# Designing a minibinder for integration host factor subunit beta

The binder covers two helices and their connecting loop on integration host factor subunit beta from a Flavobacteriales bacterium, a surface mixing nonpolar and charged side chains. All structures are computed, and each outcome comes from comparing predicted interfaces rather than from measurement.

Target: MSTGSKRALSSHPQKRKAGMTKAELVAAINNKTGIEREVVLNTIEAFMDQVKNSLEAGEDVHLRGFGSFLVKHRAQKTGRILKNNTTIIIPAHDIPFFKPADVFVEKVKTRAKKTH

Starting 90-residue binder: MDDDDDDASFEAMLRELRELADEAAYLASRSSDGDTVERLQAIAFVYQMLSDLLEGAGGGSPEARQLLRRSVRNARALLREAREDAEDDS

Substitutions always belong to the binder, and the working design is the best so far.

## 1. Leucines 50 and 67

Problem: What do L50Q and L67Q do?

Solution: They are predicted to be tolerated, leaving the working design unchanged. Position 50 (helix 2) still touches target V39, while 67 (helix 3) trades packing for a hydrogen bond to target N42. That may offset lost polar bonds to target E36.

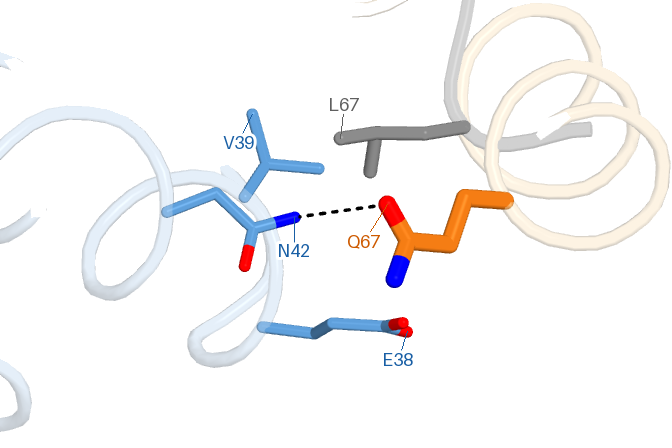
L67Q near target E38, V39 and N42, with old side chains gray, new orange and target residues blue. Dashes in these pictures mark polar contacts in a single prediction; the text counts only contacts that most of the models share.

## 2. Along helix 2

Problem: How do V46P, M49L and L53V fare?

Solution: The mutant ranks far worse, with no reliable placement. The original residues cover target I35, T43, A46 and F47, and proline may distort the helix carrying them.

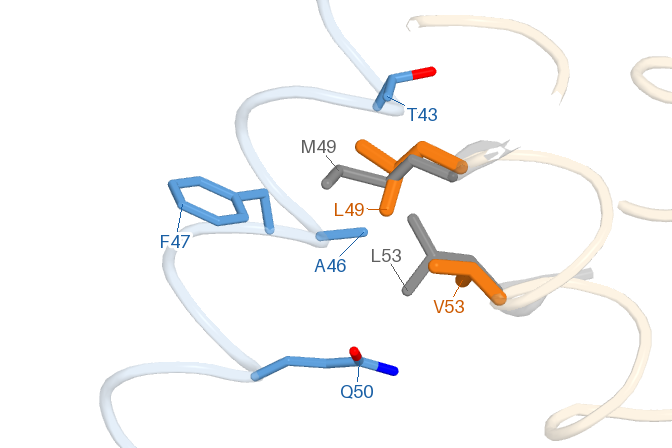
M49L and L53V near target T43, A46 and F47, overlaid on the earlier pose.

## 3. Shorter side chains

Problem: What follows from M49N with L78A?

Solution: Binding is much less likely, by the model, which cannot settle on an arrangement. Shortening probably removes nonpolar cover: binder M49 lies against target T43 and F47, and L78 (helix 3) against target G34 and I35.

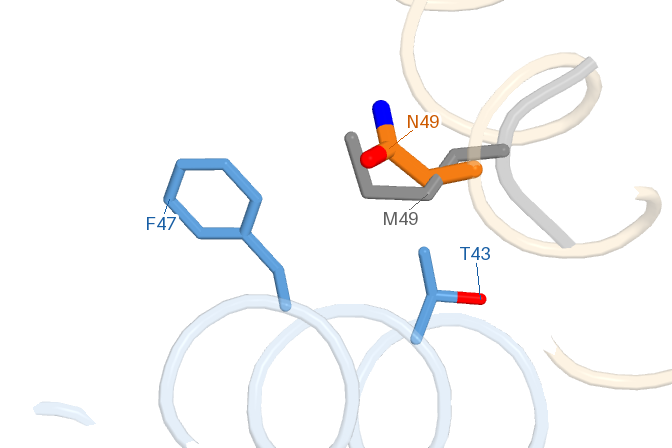
M49N beside target T43 and F47.

## 4. A charge reversal

Problem: Does E38K with I43T help?

Solution: It is expected to reduce affinity, and the pose becomes uncertain. On helix 2, lysine replaces the salt-bridge partner of target K32 with a like charge, while threonine offers target T33 and I35 less nonpolar surface.

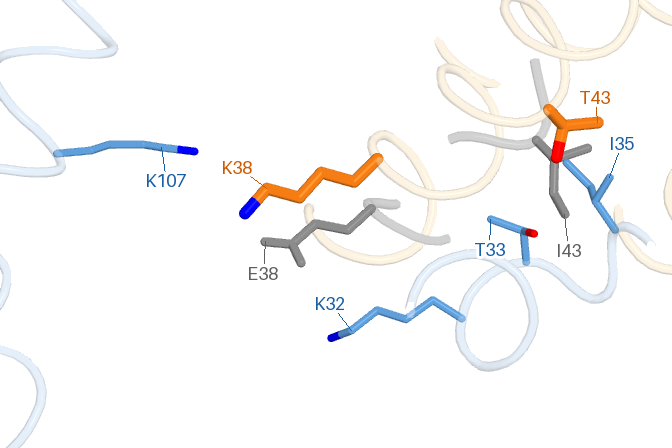
I43T and E38K near target K32, T33 and I35.

## 5. Aspartate and proline

Problem: What about E38D and L50P?

Solution: The pair ranks worse and docks unreliably. Aspartate may fall short of target K32, and proline may bend helix 2 over target V39.

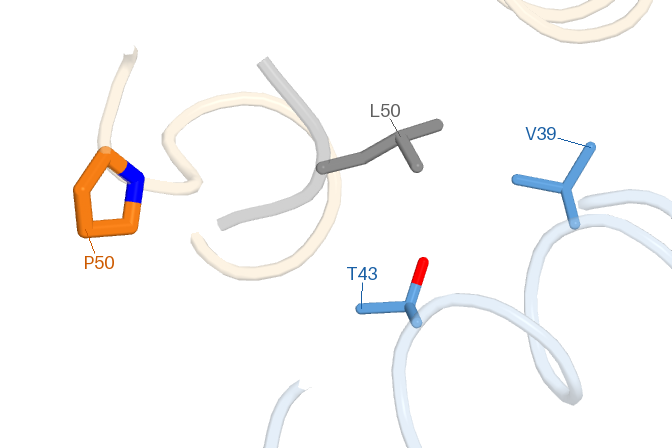
L50P near target V39 and T43, overlaid on the earlier pose.

## 6. Polar groups on two helices

Problem: How do A42H, V46R and L78T perform?

Solution: They are predicted to be very damaging, with no dependable complex. Binder A42 only grazes target T33, but V46 and L78 both meet target I35, where burying charge or polarity is probably costly.

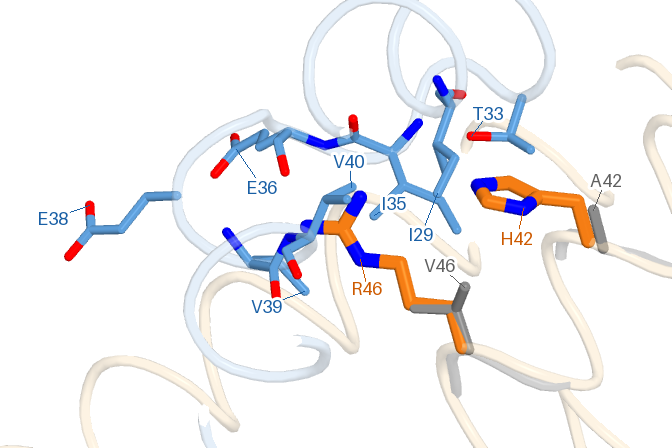
V46R and A42H near target T33, I35 and V39, overlaid on the earlier pose.

## 7. Neighboring helical turns

Problem: Can I43E and V46T serve?

Solution: This mutant ranks much worse, its position unresolved. Both original side chains touch target I35, whose hydrocarbon cannot replace the water a carboxylate or hydroxyl would shed.

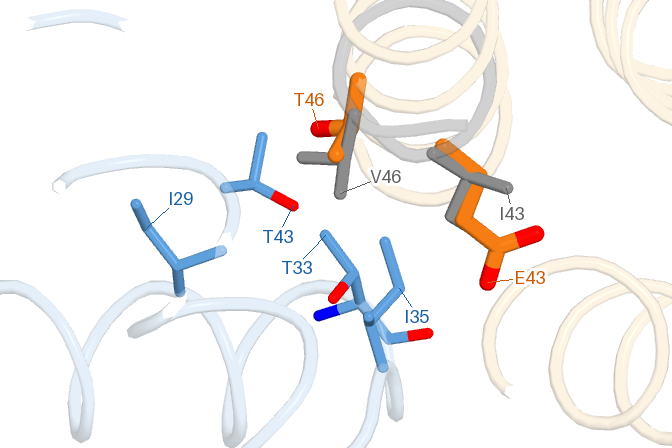
V46T and I43E near target T33, I35 and T43.

## 8. Charges and an alanine

Problem: What comes of I43K, L67A and L78D?

Solution: Expected affinity drops sharply, and no clear pose emerges. Charges replace nonpolar contacts around target I35, while alanine probably cannot reach target V39 and N42.

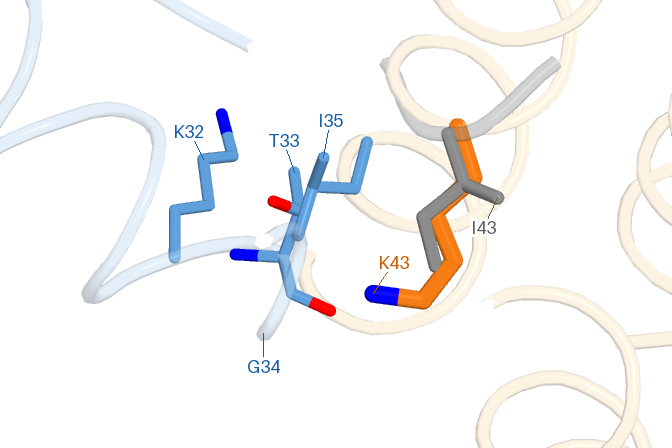
I43K near target T33 and I35, overlaid on the earlier pose.

## 9. Aspartate and tryptophan

Problem: How does E38D fare with L78W?

Solution: The model finds binding far less likely and the orientation doubtful. Tryptophan may crowd target G34 and I35, though a weakened salt bridge to target K32 could also contribute.

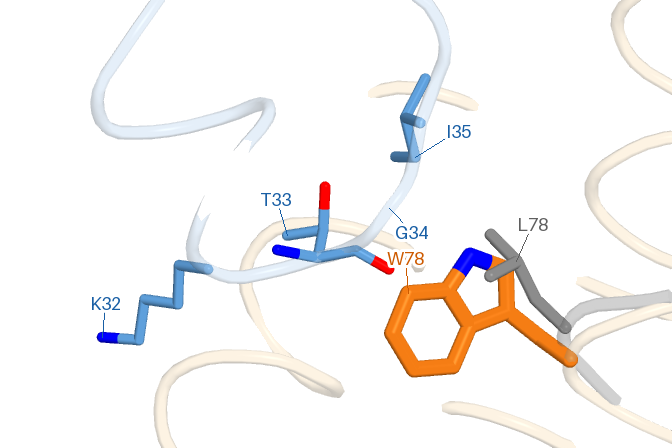
L78W near target G34 and I35, overlaid on the earlier pose.

## 10. Flexible side chains

Problem: What do Y47M and L50K bring?

Solution: They rank far worse, without a convincing complex. Methionine removes a helix 2 ring from target I35, and lysine introduces charge beside nonpolar target V39. Either could be responsible.

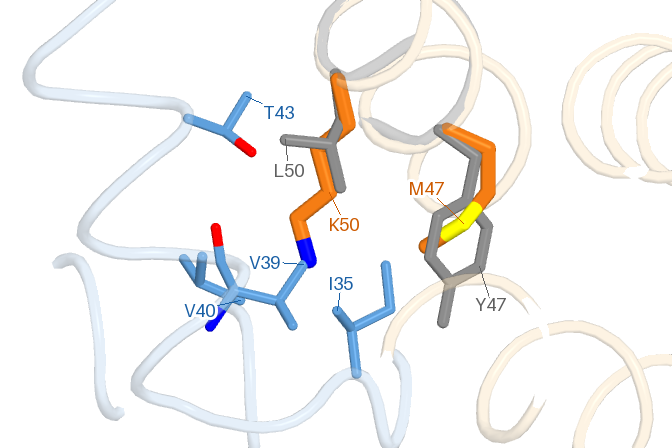
Y47M and L50K near target I35 and V39, overlaid on the earlier pose.

## 11. Valine and lysine

Problem: What happens with Y47V and L78K?

Solution: The combination is predicted to be strongly damaging and cannot be placed reliably. Both positions originally shield target I35, for which valine may be too short and lysine too polar.

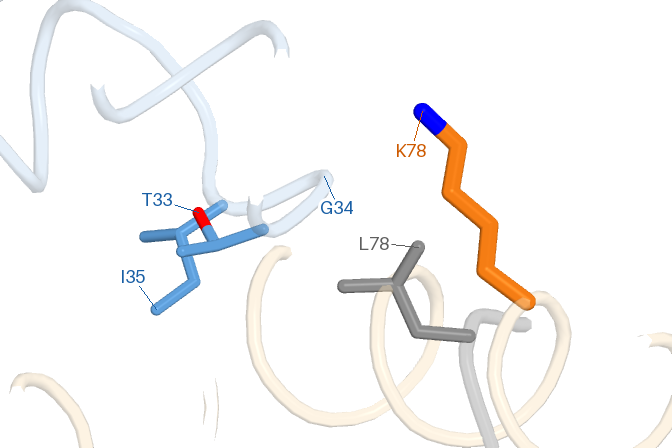
L78K beside target G34 and I35.

## 12. Lysine and two phenylalanines

Problem: What is the effect of D6K, V46F and Y47F?

Solution: They are expected to enhance affinity greatly and enter the working design. Binder F46 keeps valine's contacts with target I35 and T43 and also reaches I29, V39 and V40, plausibly filling a hydrophobic hollow. Binder F47 stays on target I35, and K6 (helix 1) has no steady contact. Nearby contacts shift both ways, and no substitution is tested alone.

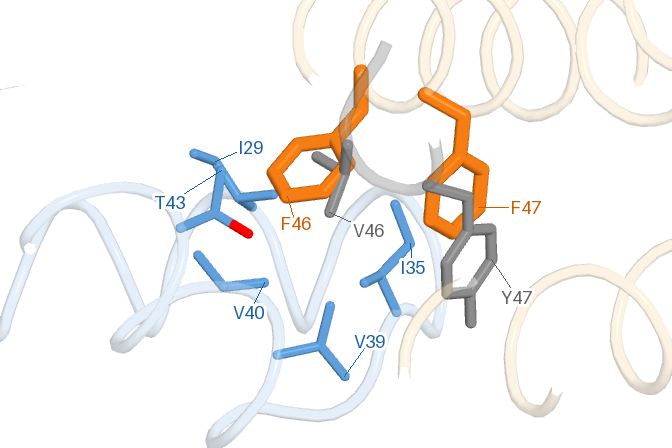
V46F and Y47F near target I29, I35, V39, V40 and T43.

## 13. Positions 39 and 42

Problem: Do R39W and A42Q matter?

Solution: They rank about level, so the working design stands. These helix 2 positions keep their contacts with target T33 and K32 respectively, suggesting latitude here, although binder I43 loses touch with target T33.

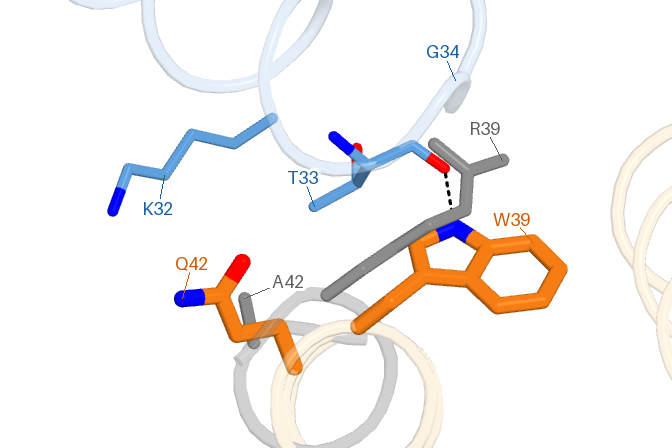
R39W and A42Q beside target K32 and T33.

## 14. Polar residues of helix 3

Problem: How do R70W and N74T compare?

Solution: They are predicted to be highly damaging. Tryptophan touches target E38 but cannot form arginine's salt bridge, and threonine loses asparagine's hydrogen bond to the target E36 backbone. The salt bridge from binder E38 to target K32 also disappears.

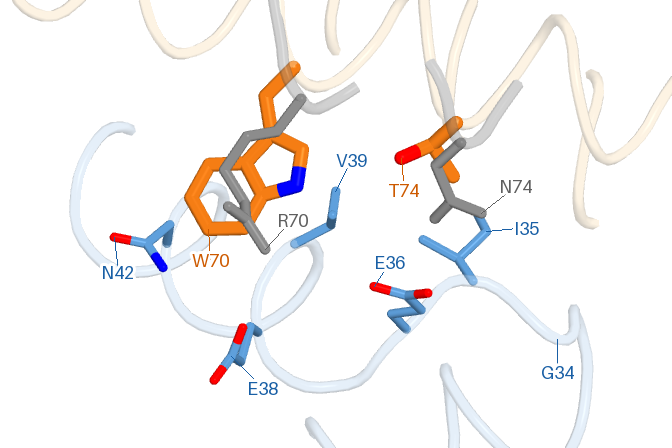
N74T and R70W near target E36 and E38.

## 15. Two rings and a lysine

Problem: What results from F46W, L67H and R70K?

Solution: The mutant ranks far worse. Tryptophan reaches target I44 but leaves V39, histidine loses target N42, and lysine forms no salt bridge with target E38. Binder N74 and L78 also lose loop contacts, suggesting that helix 3 loosens.

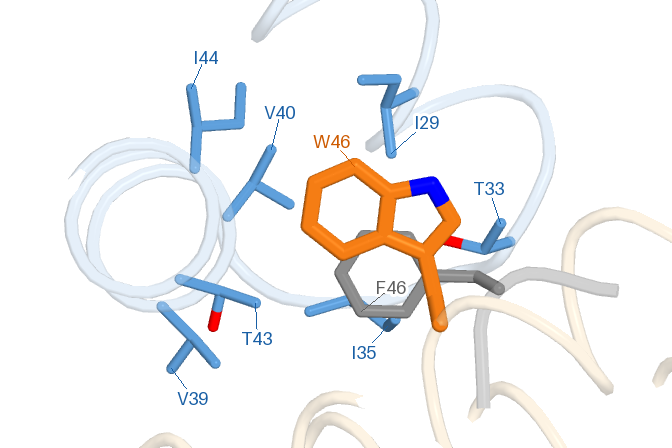
F46W near target I35, V39, V40 and I44.

## 16. Smaller nonpolar residues

Problem: What do L50A and L53V change?

Solution: They are predicted to be advantageous and are carried forward. Alanine only brushes target T43, where leucine rested. Valine keeps contact with target A46 and F47, and its backbone hydrogen-bonds to target Q50. Less bulk may let the helices settle together, so L53V alone need not explain mutant 2.

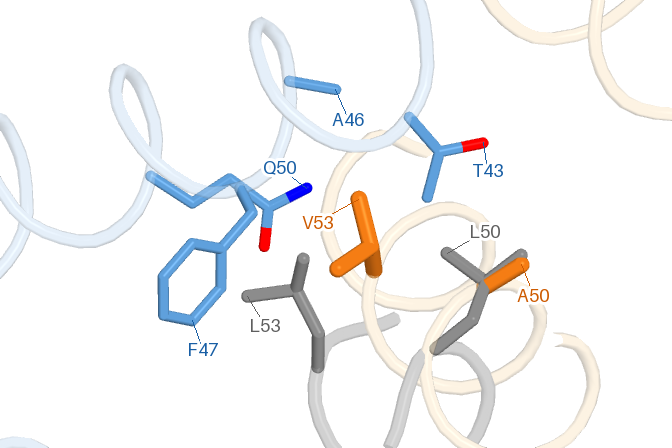
L53V and L50A near target T43, A46, F47 and Q50.

## 17. Two methionines

Problem: How do M13Q and M49F rank?

Solution: They rank better and join the working design. Methionine 49 now scarcely reaches target T43, whereas phenylalanine lies against target T43 and F47. Position 13 (helix 1) has no steady contact either way, so the ring is the likelier cause, though it is not tested alone.

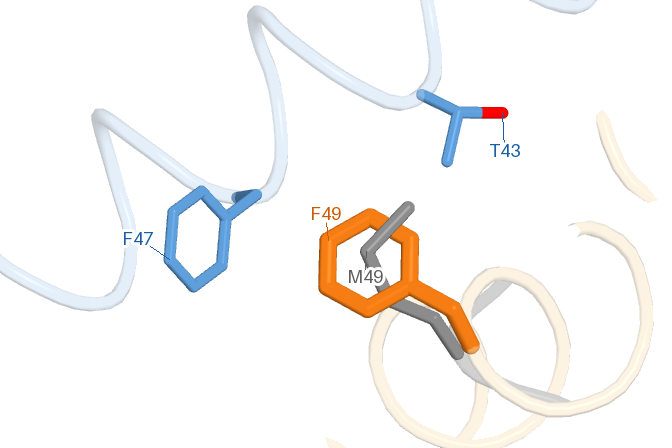
M49F beside target T43 and F47.

## 18. Two serines

Problem: What do A50S and V53S do?

Solution: Binding becomes much less likely, by the model. Position 50 still grazes target T43, but 53 loses its contact with target A46 and its hydrogen bond to target Q50. Binder R39 gains a bond to the target T33 backbone, apparently too little compensation.

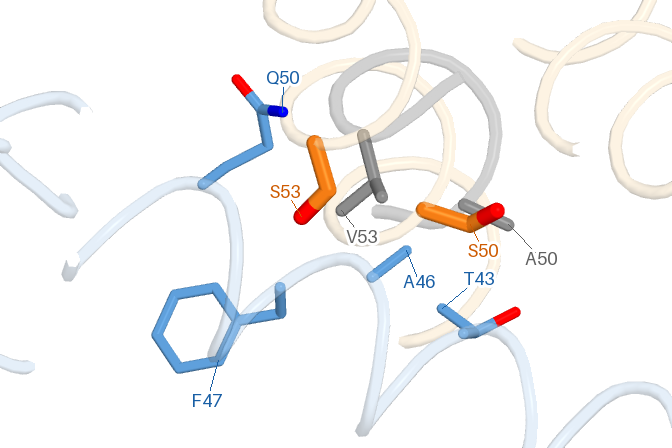
V53S and A50S near target T43, A46, F47 and Q50.

## What this target wants

The best design is mutant 17, which ranks far above the start and has a confidently predicted interface. It carries D6K, M13Q, V46F, Y47F, M49F, L50A and L53V.

Final binder: MDDDDKDASFEAQLRELRELADEAAYLASRSSDGDTVERLQAIAFFFQFASDVLEGAGGGSPEARQLLRRSVRNARALLREAREDAEDDS

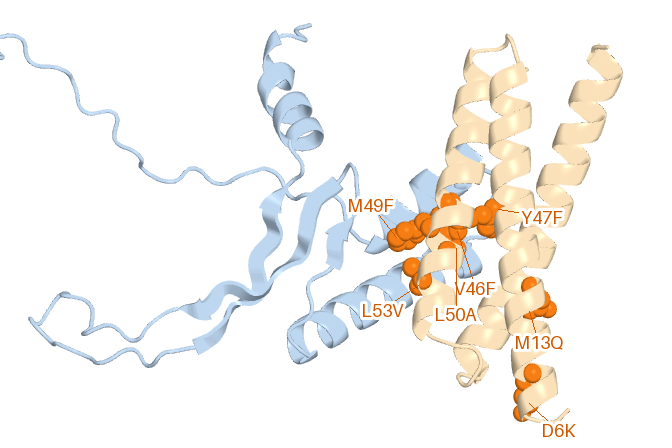
The final complex, target pale blue and binder pale orange, with substituted side chains as orange spheres.

The predictions favor a nonpolar center. Binder F46 covers target I35, V39, V40 and T43, while binder I43, F47 and L78 surround target T33, G34 and I35. Farther along, they favor phenylalanine at binder position 49 against target T43 and F47, alanine at 50, and valine at 53 against target A46 and F47.

At the edge, they favor binder R70 pairing with target E36 and E38, binder N74 bonding to the loop backbone, and binder E38 beside target K32. Binder positions 39, 42 and 67 allow some variation.

They disfavor proline in helix 2, polar or charged groups around target I35, tryptophan at 46 or 78, and serines at 50 and 53. Because substitutions come in groups, these individual preferences remain inferences.